The binder covers a mostly loop-built surface of CheD, a probable chemoreceptor glutamine deamidase from unclassified Candidatus Omnitrophota. Here a glycine-rich stretch offers backbone for hydrogen bonding, flanked by greasy methionine, leucine and phenylalanine side chains.

Target sequence: MEVHEIHVGMADMKVARSPAILTSLGIGSCVGIVLYYPRLKIGGMAHIMLPDIEVVRNKSNRAKFANTAVPDLLREMEQMGAEKLMIKAKIMGGAHMFCFAKSSTVFNIGERNVEKVKQILQELRIKIVAEDTGGCYGRSLFFDLDTGLVRVRTIAHGEKIL

Starting 87-residue minibinder: MKGLTKKERKEVAEALVIIGYMMLQDLLALKDFANAPNYSKKLKKEARKEFKELEKIFKKLAKFVRKNFPEQKYYLKKLDEFEEMIK

Backbone model:
Amino acid sequence: MEVHEIHVGMADMKVARSPAILTSLGIGSCVGIVLYYPRLKIGGMAHIMLPDIEVVRNKSNRAKFANTAVPDLLREMEQMGAEKLMIKAKIMGGAHMFCFAKSSTVFNIGERNVEKVKQILQELRIKIVAEDTGGCYGRSLFFDLDTGLVRVRTIAHGEKIL
Amino acid sequence: MKGLTKKERKEVAEALVIIGYMMLQDLLALKDFANAPNYSKKLKKEARKEFKELEKIFKKLAKFVRKNFPEQKYYLKKLDEFEEMIK
């Protein structure tokens, strides 16, 4: 059985069934959000860049924002037969890439994104079962829909499985 | 970069371009924050300042990769694409 690799770039989202691996490379201050429904092995991944669609005038790309991508991801999974109560979330990213720099960091993009993603998931009553957020380094994600596991790879900080 | 094998040169170029891609994501987000209709003038000014500072670093990274890894055509093309997206 062939495993389909599906790439989720910045400001994008995808939903699929097993067998598939959803991948998103080079996440810095953005947040990768995965939703998984184990009974039918349905999964979704979003790579959001901004917390709120109201930041921009052009609202055509709903996958770019936490407050639109997360609900849309849930809706697409439900349309495939996922039951919301059984869906669990994992979130990764939200780094502050230059946290060692002395300059003022009034605009911590990563923190803003993580806070909003958590808020939206809480409002939807979707439990976060794993989190790998913050830090000063980038992450690449490999979400295996057969297992529900997410491999998180970094350049210099090793690898972990969530 | 002297002393690197062909494989190591490719790996270093790839890592630097991945870092550039992460900078690109921040640059695009800061540009949107700087133009956000619902943000205060103070916050938009701060976003523009951070954009300019990060853009300088990105340009130095891109120049370094072009100078030191000219044979890495695939990754050089990616840097060109990133610079176009920032404009």

All structures, and all verdicts on whether binding rises, falls or holds, are computed rather than measured. Each mutant is made from the incumbent, the best design so far. Residues are the binder's unless marked as CheD's or the target's.

## Positions 25 and 85

Is Gln25→Ile with Met85→Phe bad news for binding?

Prediction: Yes, very bad news, and no reliable pose emerges. In helix 1, Gln25 hydrogen-bonds to CheD's His47 and Gly26 backbone, which isoleucine's side chain cannot do. That may be the cause, though Met85, in helix 3 against target Met10, changes too.

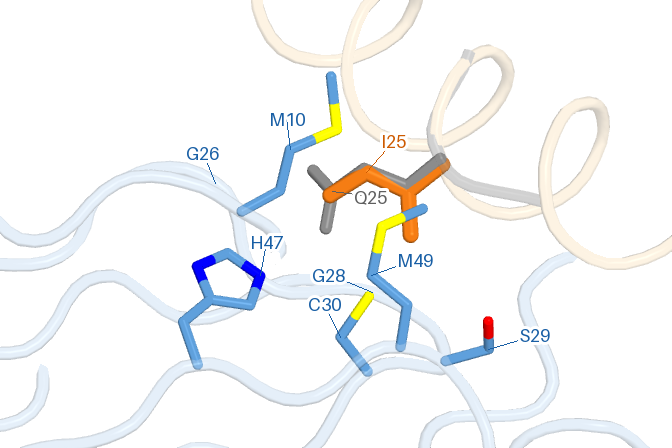
Gln25→Ile laid onto the incumbent's pose near target Gly26 and His47, with the old side chain gray, the new orange and target residues blue. Here and below, any dashes link polar atoms that lie close in one sampled model; some don't hold up in repeat predictions, and the text doesn't count them.

## Positions 25 and 53

Would Gln25→Asn with Glu53→Pro loosen the binder's grip?

Prediction: Yes, severely, leaving its placement uncertain. Asparagine keeps the amide but shortens its reach. Glu53 has no steady target contact, but proline could disrupt helix 2, so either mutation may be responsible.

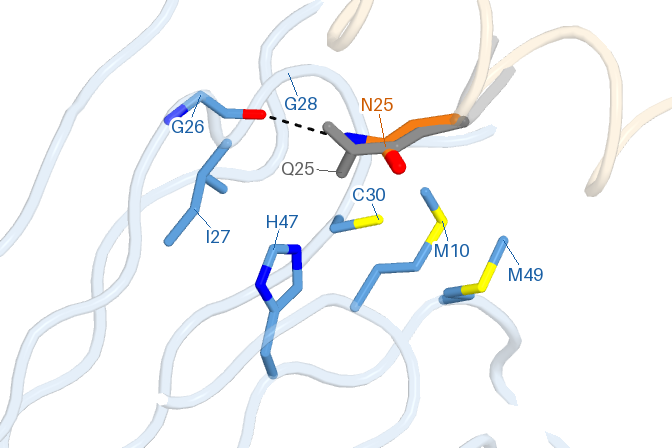
Gln25→Asn near target Met10, Gly26 and His47.

## Positions 22 and 54

Is Met22→Gln with Leu54→His an improvement on the incumbent?

Prediction: Yes, and both mutations carry forward. In helix 1, Gln22 keeps methionine's contacts with target Gly26, Gly28, Met97 and Gly138 but leaves Ile27. In helix 2, His54 takes over leucine's contact with target Phe98.

Nearby, Gln25 trades its hydrogen bond to target His47 for one to the Gly28 backbone, and Asp26 shifts from target Ser29 and Ile109 to Phe98. A polar residue at 22 may suit the exposed backbone, but neither mutation is tested alone.

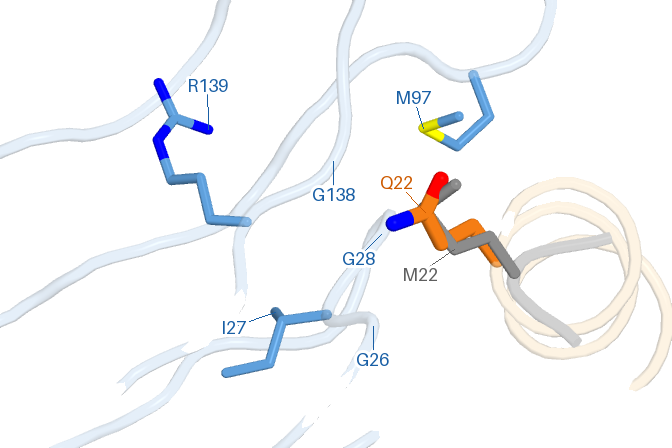
Met22→Gln near target Gly26, Gly28 and Met97.

## Position 57

Is Ile57→Trp likely to gain or lose affinity?

Prediction: Likely to lose it. This helix 2 position still meets target Phe98, but Asp26 loses that ring and Glu53 loses its hydrogen bond to target Ser103. The bulky indole may unsettle its neighbours, although bonds to target His47 and Ser29 return.

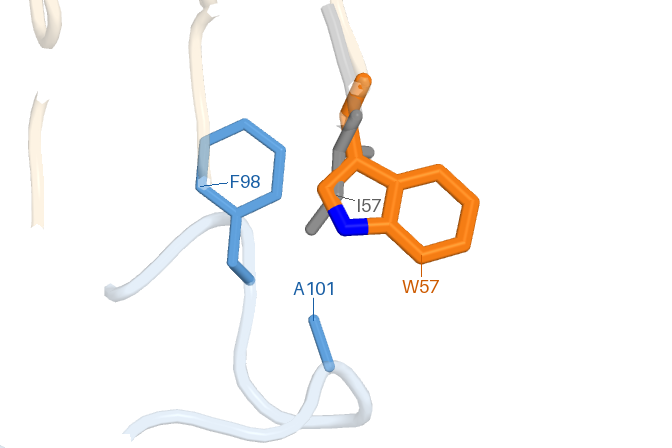
Ile57→Trp beside target Phe98 and Ala101.

## Position 18

Does Ile18→Met make the binder less sticky?

Prediction: No, stickier, and this mutant becomes the incumbent. Ile18, in helix 1, rests against target Ile155. Methionine keeps that contact and adds CheD's strand residues Leu25 and Gly26, probably because its unbranched chain reaches farther.

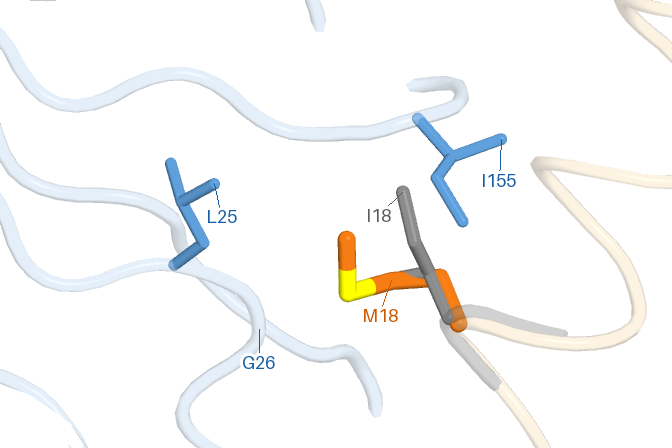
Ile18→Met with target Leu25, Gly26 and Ile155.

## Positions 46 and 57

Does Glu46→Asp with Ile57→Tyr spell trouble for binding?

Prediction: Yes, serious trouble. In helix 2, Glu46 lies against target Phe107, which the shorter aspartate only grazes. Tyr57 adds target Ala101 to Phe98 and Phe100, but Glu53 leaves target Ser103. Lost reach and added bulk may both contribute.

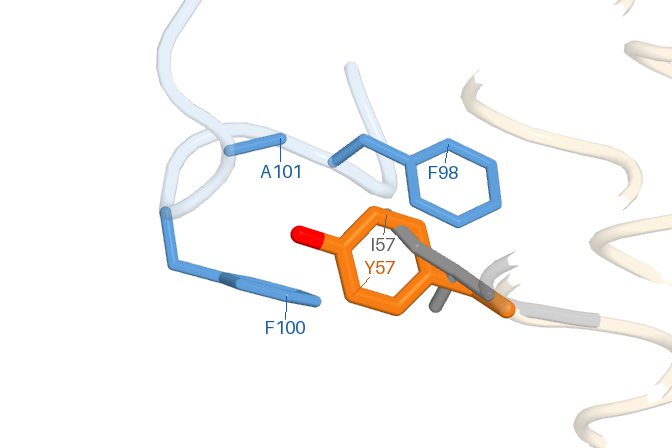
Ile57→Tyr with target Phe98, Phe100 and Ala101.

## Positions 22 and 50

Would a mutant carrying Gln22→Leu and Glu50→Trp lose its hold?

Prediction: Yes, its hold weakens greatly. Leu22 exchanges target Gly28 for Ile27 and Gly138, while Trp50, in helix 2, adds target Phe98 and Ser103 to Phe107. Meanwhile Gln25 loses its hydrogen bond to CheD's Cys30 backbone and Met18 leaves target Leu25, suggesting that the new packing displaces more useful contacts.

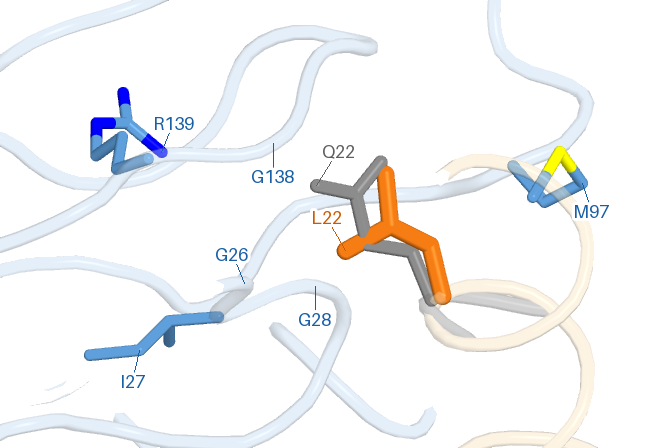
Gln22→Leu near target Ile27, Gly28 and Gly138.

## Positions 15 and 29

Does Ala15→Phe with Ala29→Trp improve on the incumbent?

Prediction: No, it is a long step backward, without a trustworthy pose. Both sit in helix 1, where Ala15 only brushes target Ile155 and Ala29 nestles against target Leu50 and Ile109. Tryptophan plausibly cannot fit there, though Phe15 may share the blame.

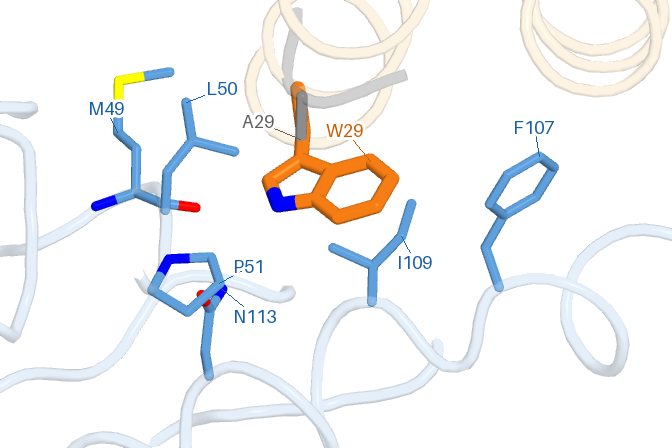
Ala29→Trp near target Leu50, Phe107 and Ile109.

## Positions 21 and 32

Should affinity rise or fall with Tyr21→Glu and Asp32→Gly?

Prediction: It should fall steeply, and the binder cannot be placed with confidence. Tyr21 covers target Met10 and Gly26 and hydrogen-bonds to that methionine's backbone. Asp32 touches target Leu50 and Val56 and forms a salt bridge with Lys64. The mutations remove both ring and bridge, and glycine may also destabilize helix 1.

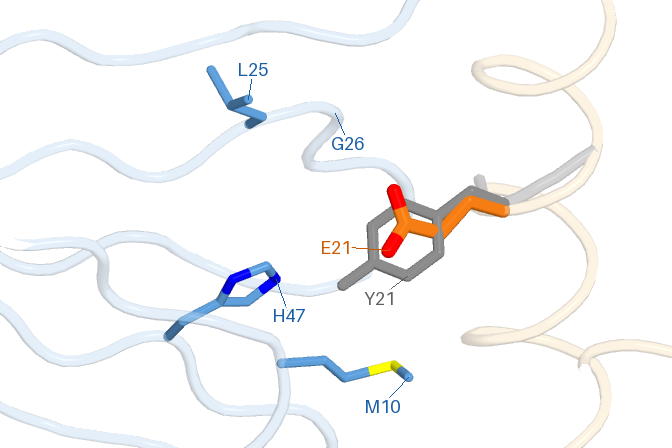
Tyr21→Glu laid onto the incumbent's pose near target Met10 and Gly26.

## Positions 25 and 54

With Gln25→Asn and His54→Trp, does the binder stick less well?

Prediction: Yes, far less well. Gln25 hydrogen-bonds to the backbone of target Gly26, Gly28, Ser29 and Cys30, while asparagine keeps only the Gly26 bond. Shorter reach is a likely cause, but Trp54, still against target Phe98, may matter too, since Ile57 loses that ring.

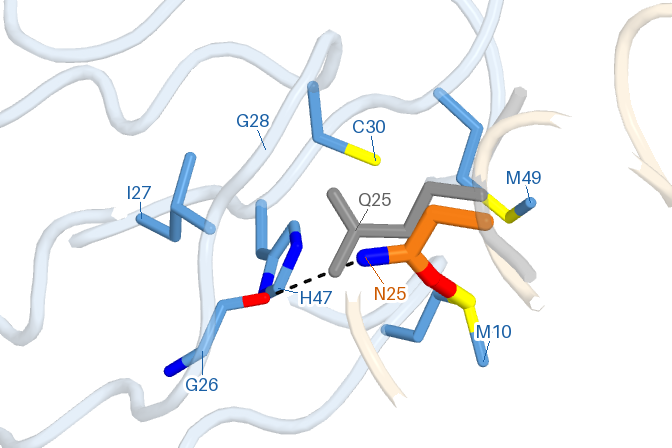
Gln25→Asn near target Gly26, Gly28 and Cys30.

## Positions 19 and 33

Is Ile19→Gln with Phe33→Met bad news for binding?

Prediction: No, good news, and both helix 1 mutations join the incumbent. Gln19 gives up target Ile155 and just skims Met97. Met33 keeps target Leu50, Phe107 and Ile109 but drops Pro51 and Val55. Although Leu24 regains target Met10, the contacts do not readily explain the gain.

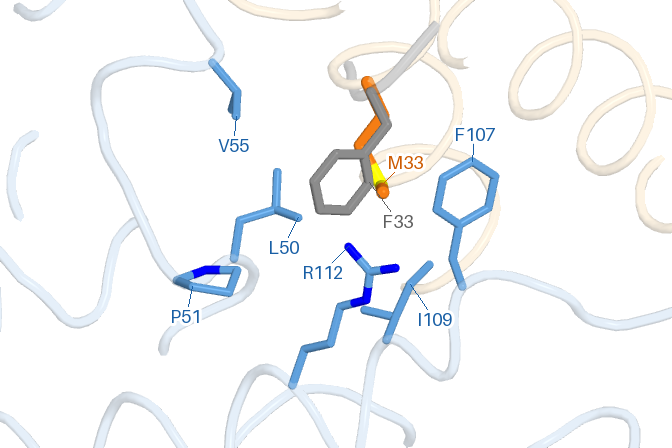
Phe33→Met among target Leu50, Phe107 and Ile109.

## Position 32

Would Asp32→Met weaken the grip?

Prediction: No, it stays about the same, and the incumbent keeps Asp32. Methionine replaces the salt bridge to target Lys64 with packing and adds target Met49 and Phe65, while Leu24 loses target Met10. The gains and losses appear to cancel.

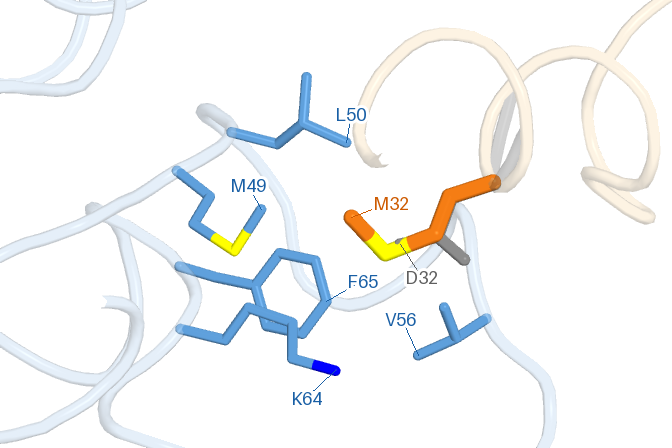
Asp32→Met near target Met49, Lys64 and Phe65.

## Positions 35 and 36

Is Asn35→Lys with Ala36→Phe a step forward?

Prediction: No, a large step back. Lys35, ending helix 1, loses asparagine's faint contact with target Arg57. In the following loop, Phe36 still meets target Val55, but Tyr39 loses that valine and Met33 loses target Leu50. The ring may crowd its neighbours, and the arginine may repel lysine.

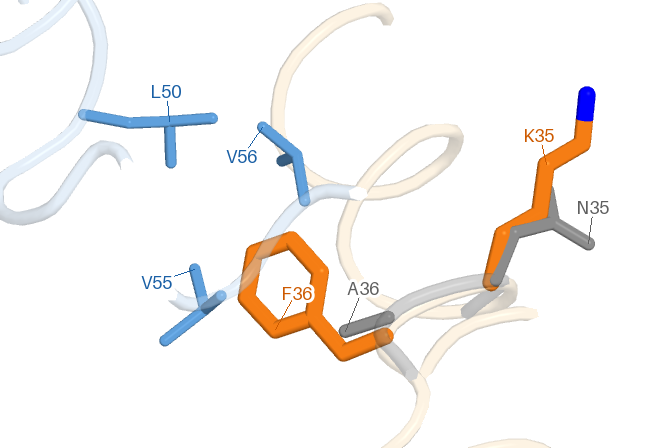
Ala36→Phe and Asn35→Lys with target Leu50, Val55 and Val56.

## Position 57 again

Is Ile57→Asn likely to raise or lower affinity?

Prediction: Likely to lower it. Asparagine scarcely reaches target Phe98, and Glu53 slips off target Ser103. Together with the aromatic mutants, this suggests a preference for a medium-sized hydrophobic side chain.

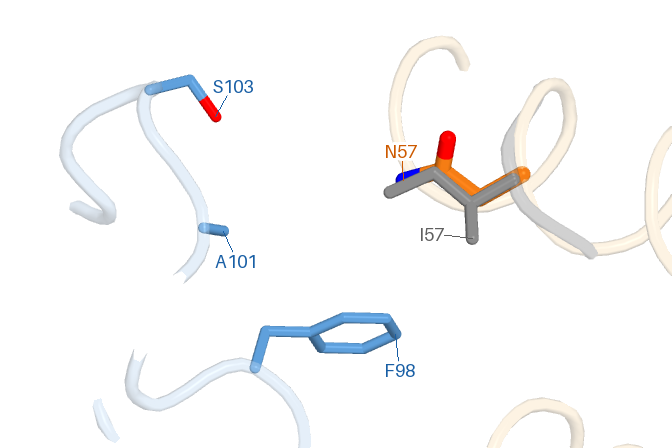
Ile57→Asn near target Phe98 and Ser103.

## Position 38

Does Asn38→Glu leave the binder less sticky?

Prediction: Yes, less sticky. This loop residue touches target Glu54 before and after, but the mutation brings negative charges together, so repulsion is the likely cost.

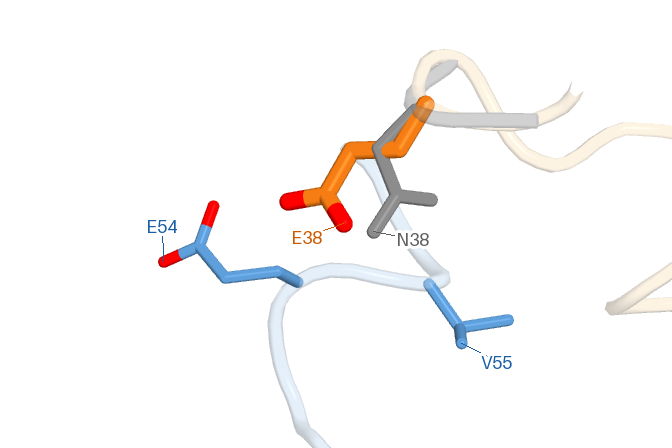
Asn38→Glu beside target Glu54 and Val55.

## Position 53

Is Glu53→Asp bad for binding?

Prediction: No, neither good nor bad, so Glu53 stays. Aspartate preserves the charge and the contact with target Ser103, and a new contact between Glu50 and target Ser104 brings no evident benefit.

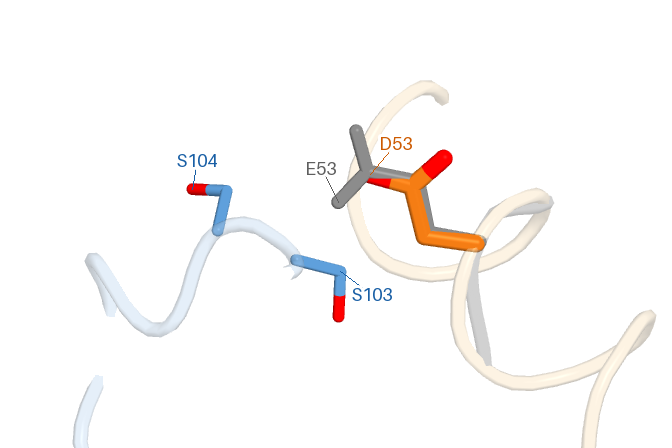
Glu53→Asp beside target Ser103 and Ser104.

## What CheD wants from a binder

The best design carries Ile18→Met, Ile19→Gln, Met22→Gln, Phe33→Met and Leu54→His. It is predicted to bind far better than the start, with a confidently modelled interface.

Final sequence: MKGLTKKERKEVAEALVMQGYQMLQDLLALKDMANAPNYSKKLKKEARKEFKEHEKIFKKLAKFVRKNFPEQKYYLKKLDEFEEMIK

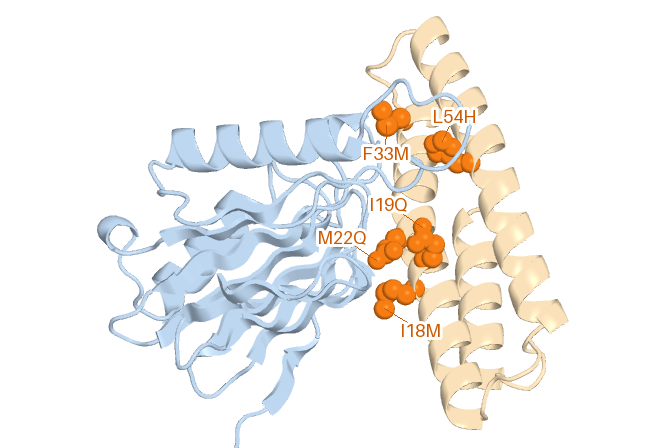
The final complex, with the target pale blue, the binder pale orange and side chains that differ from the start as orange spheres.

The predictions favor an interface built on helix 1, with Gln25 reaching the backbone of CheD's glycine-rich stretch and Tyr21 covering target Met10. Flexible Met18 against CheD's strand is the only gain traced to a single mutation. Gln22 with His54, and Gln19 with Met33, are favored as pairs. Small residues seem to suit 29 and 36, while 32 accepts either a salt bridge or hydrophobic packing.

On helix 2, the predictions favor medium-sized, hydrophobic Ile57 against target Phe98, possibly need glutamate's length at 46, and accept either acidic residue at 53. They argue against a negative charge at 38 and, on the evidence of paired mutations, against replacing Gln25. New large aromatics also look risky: every mutant introducing phenylalanine, tyrosine or tryptophan is predicted to bind worse, even where it adds contacts.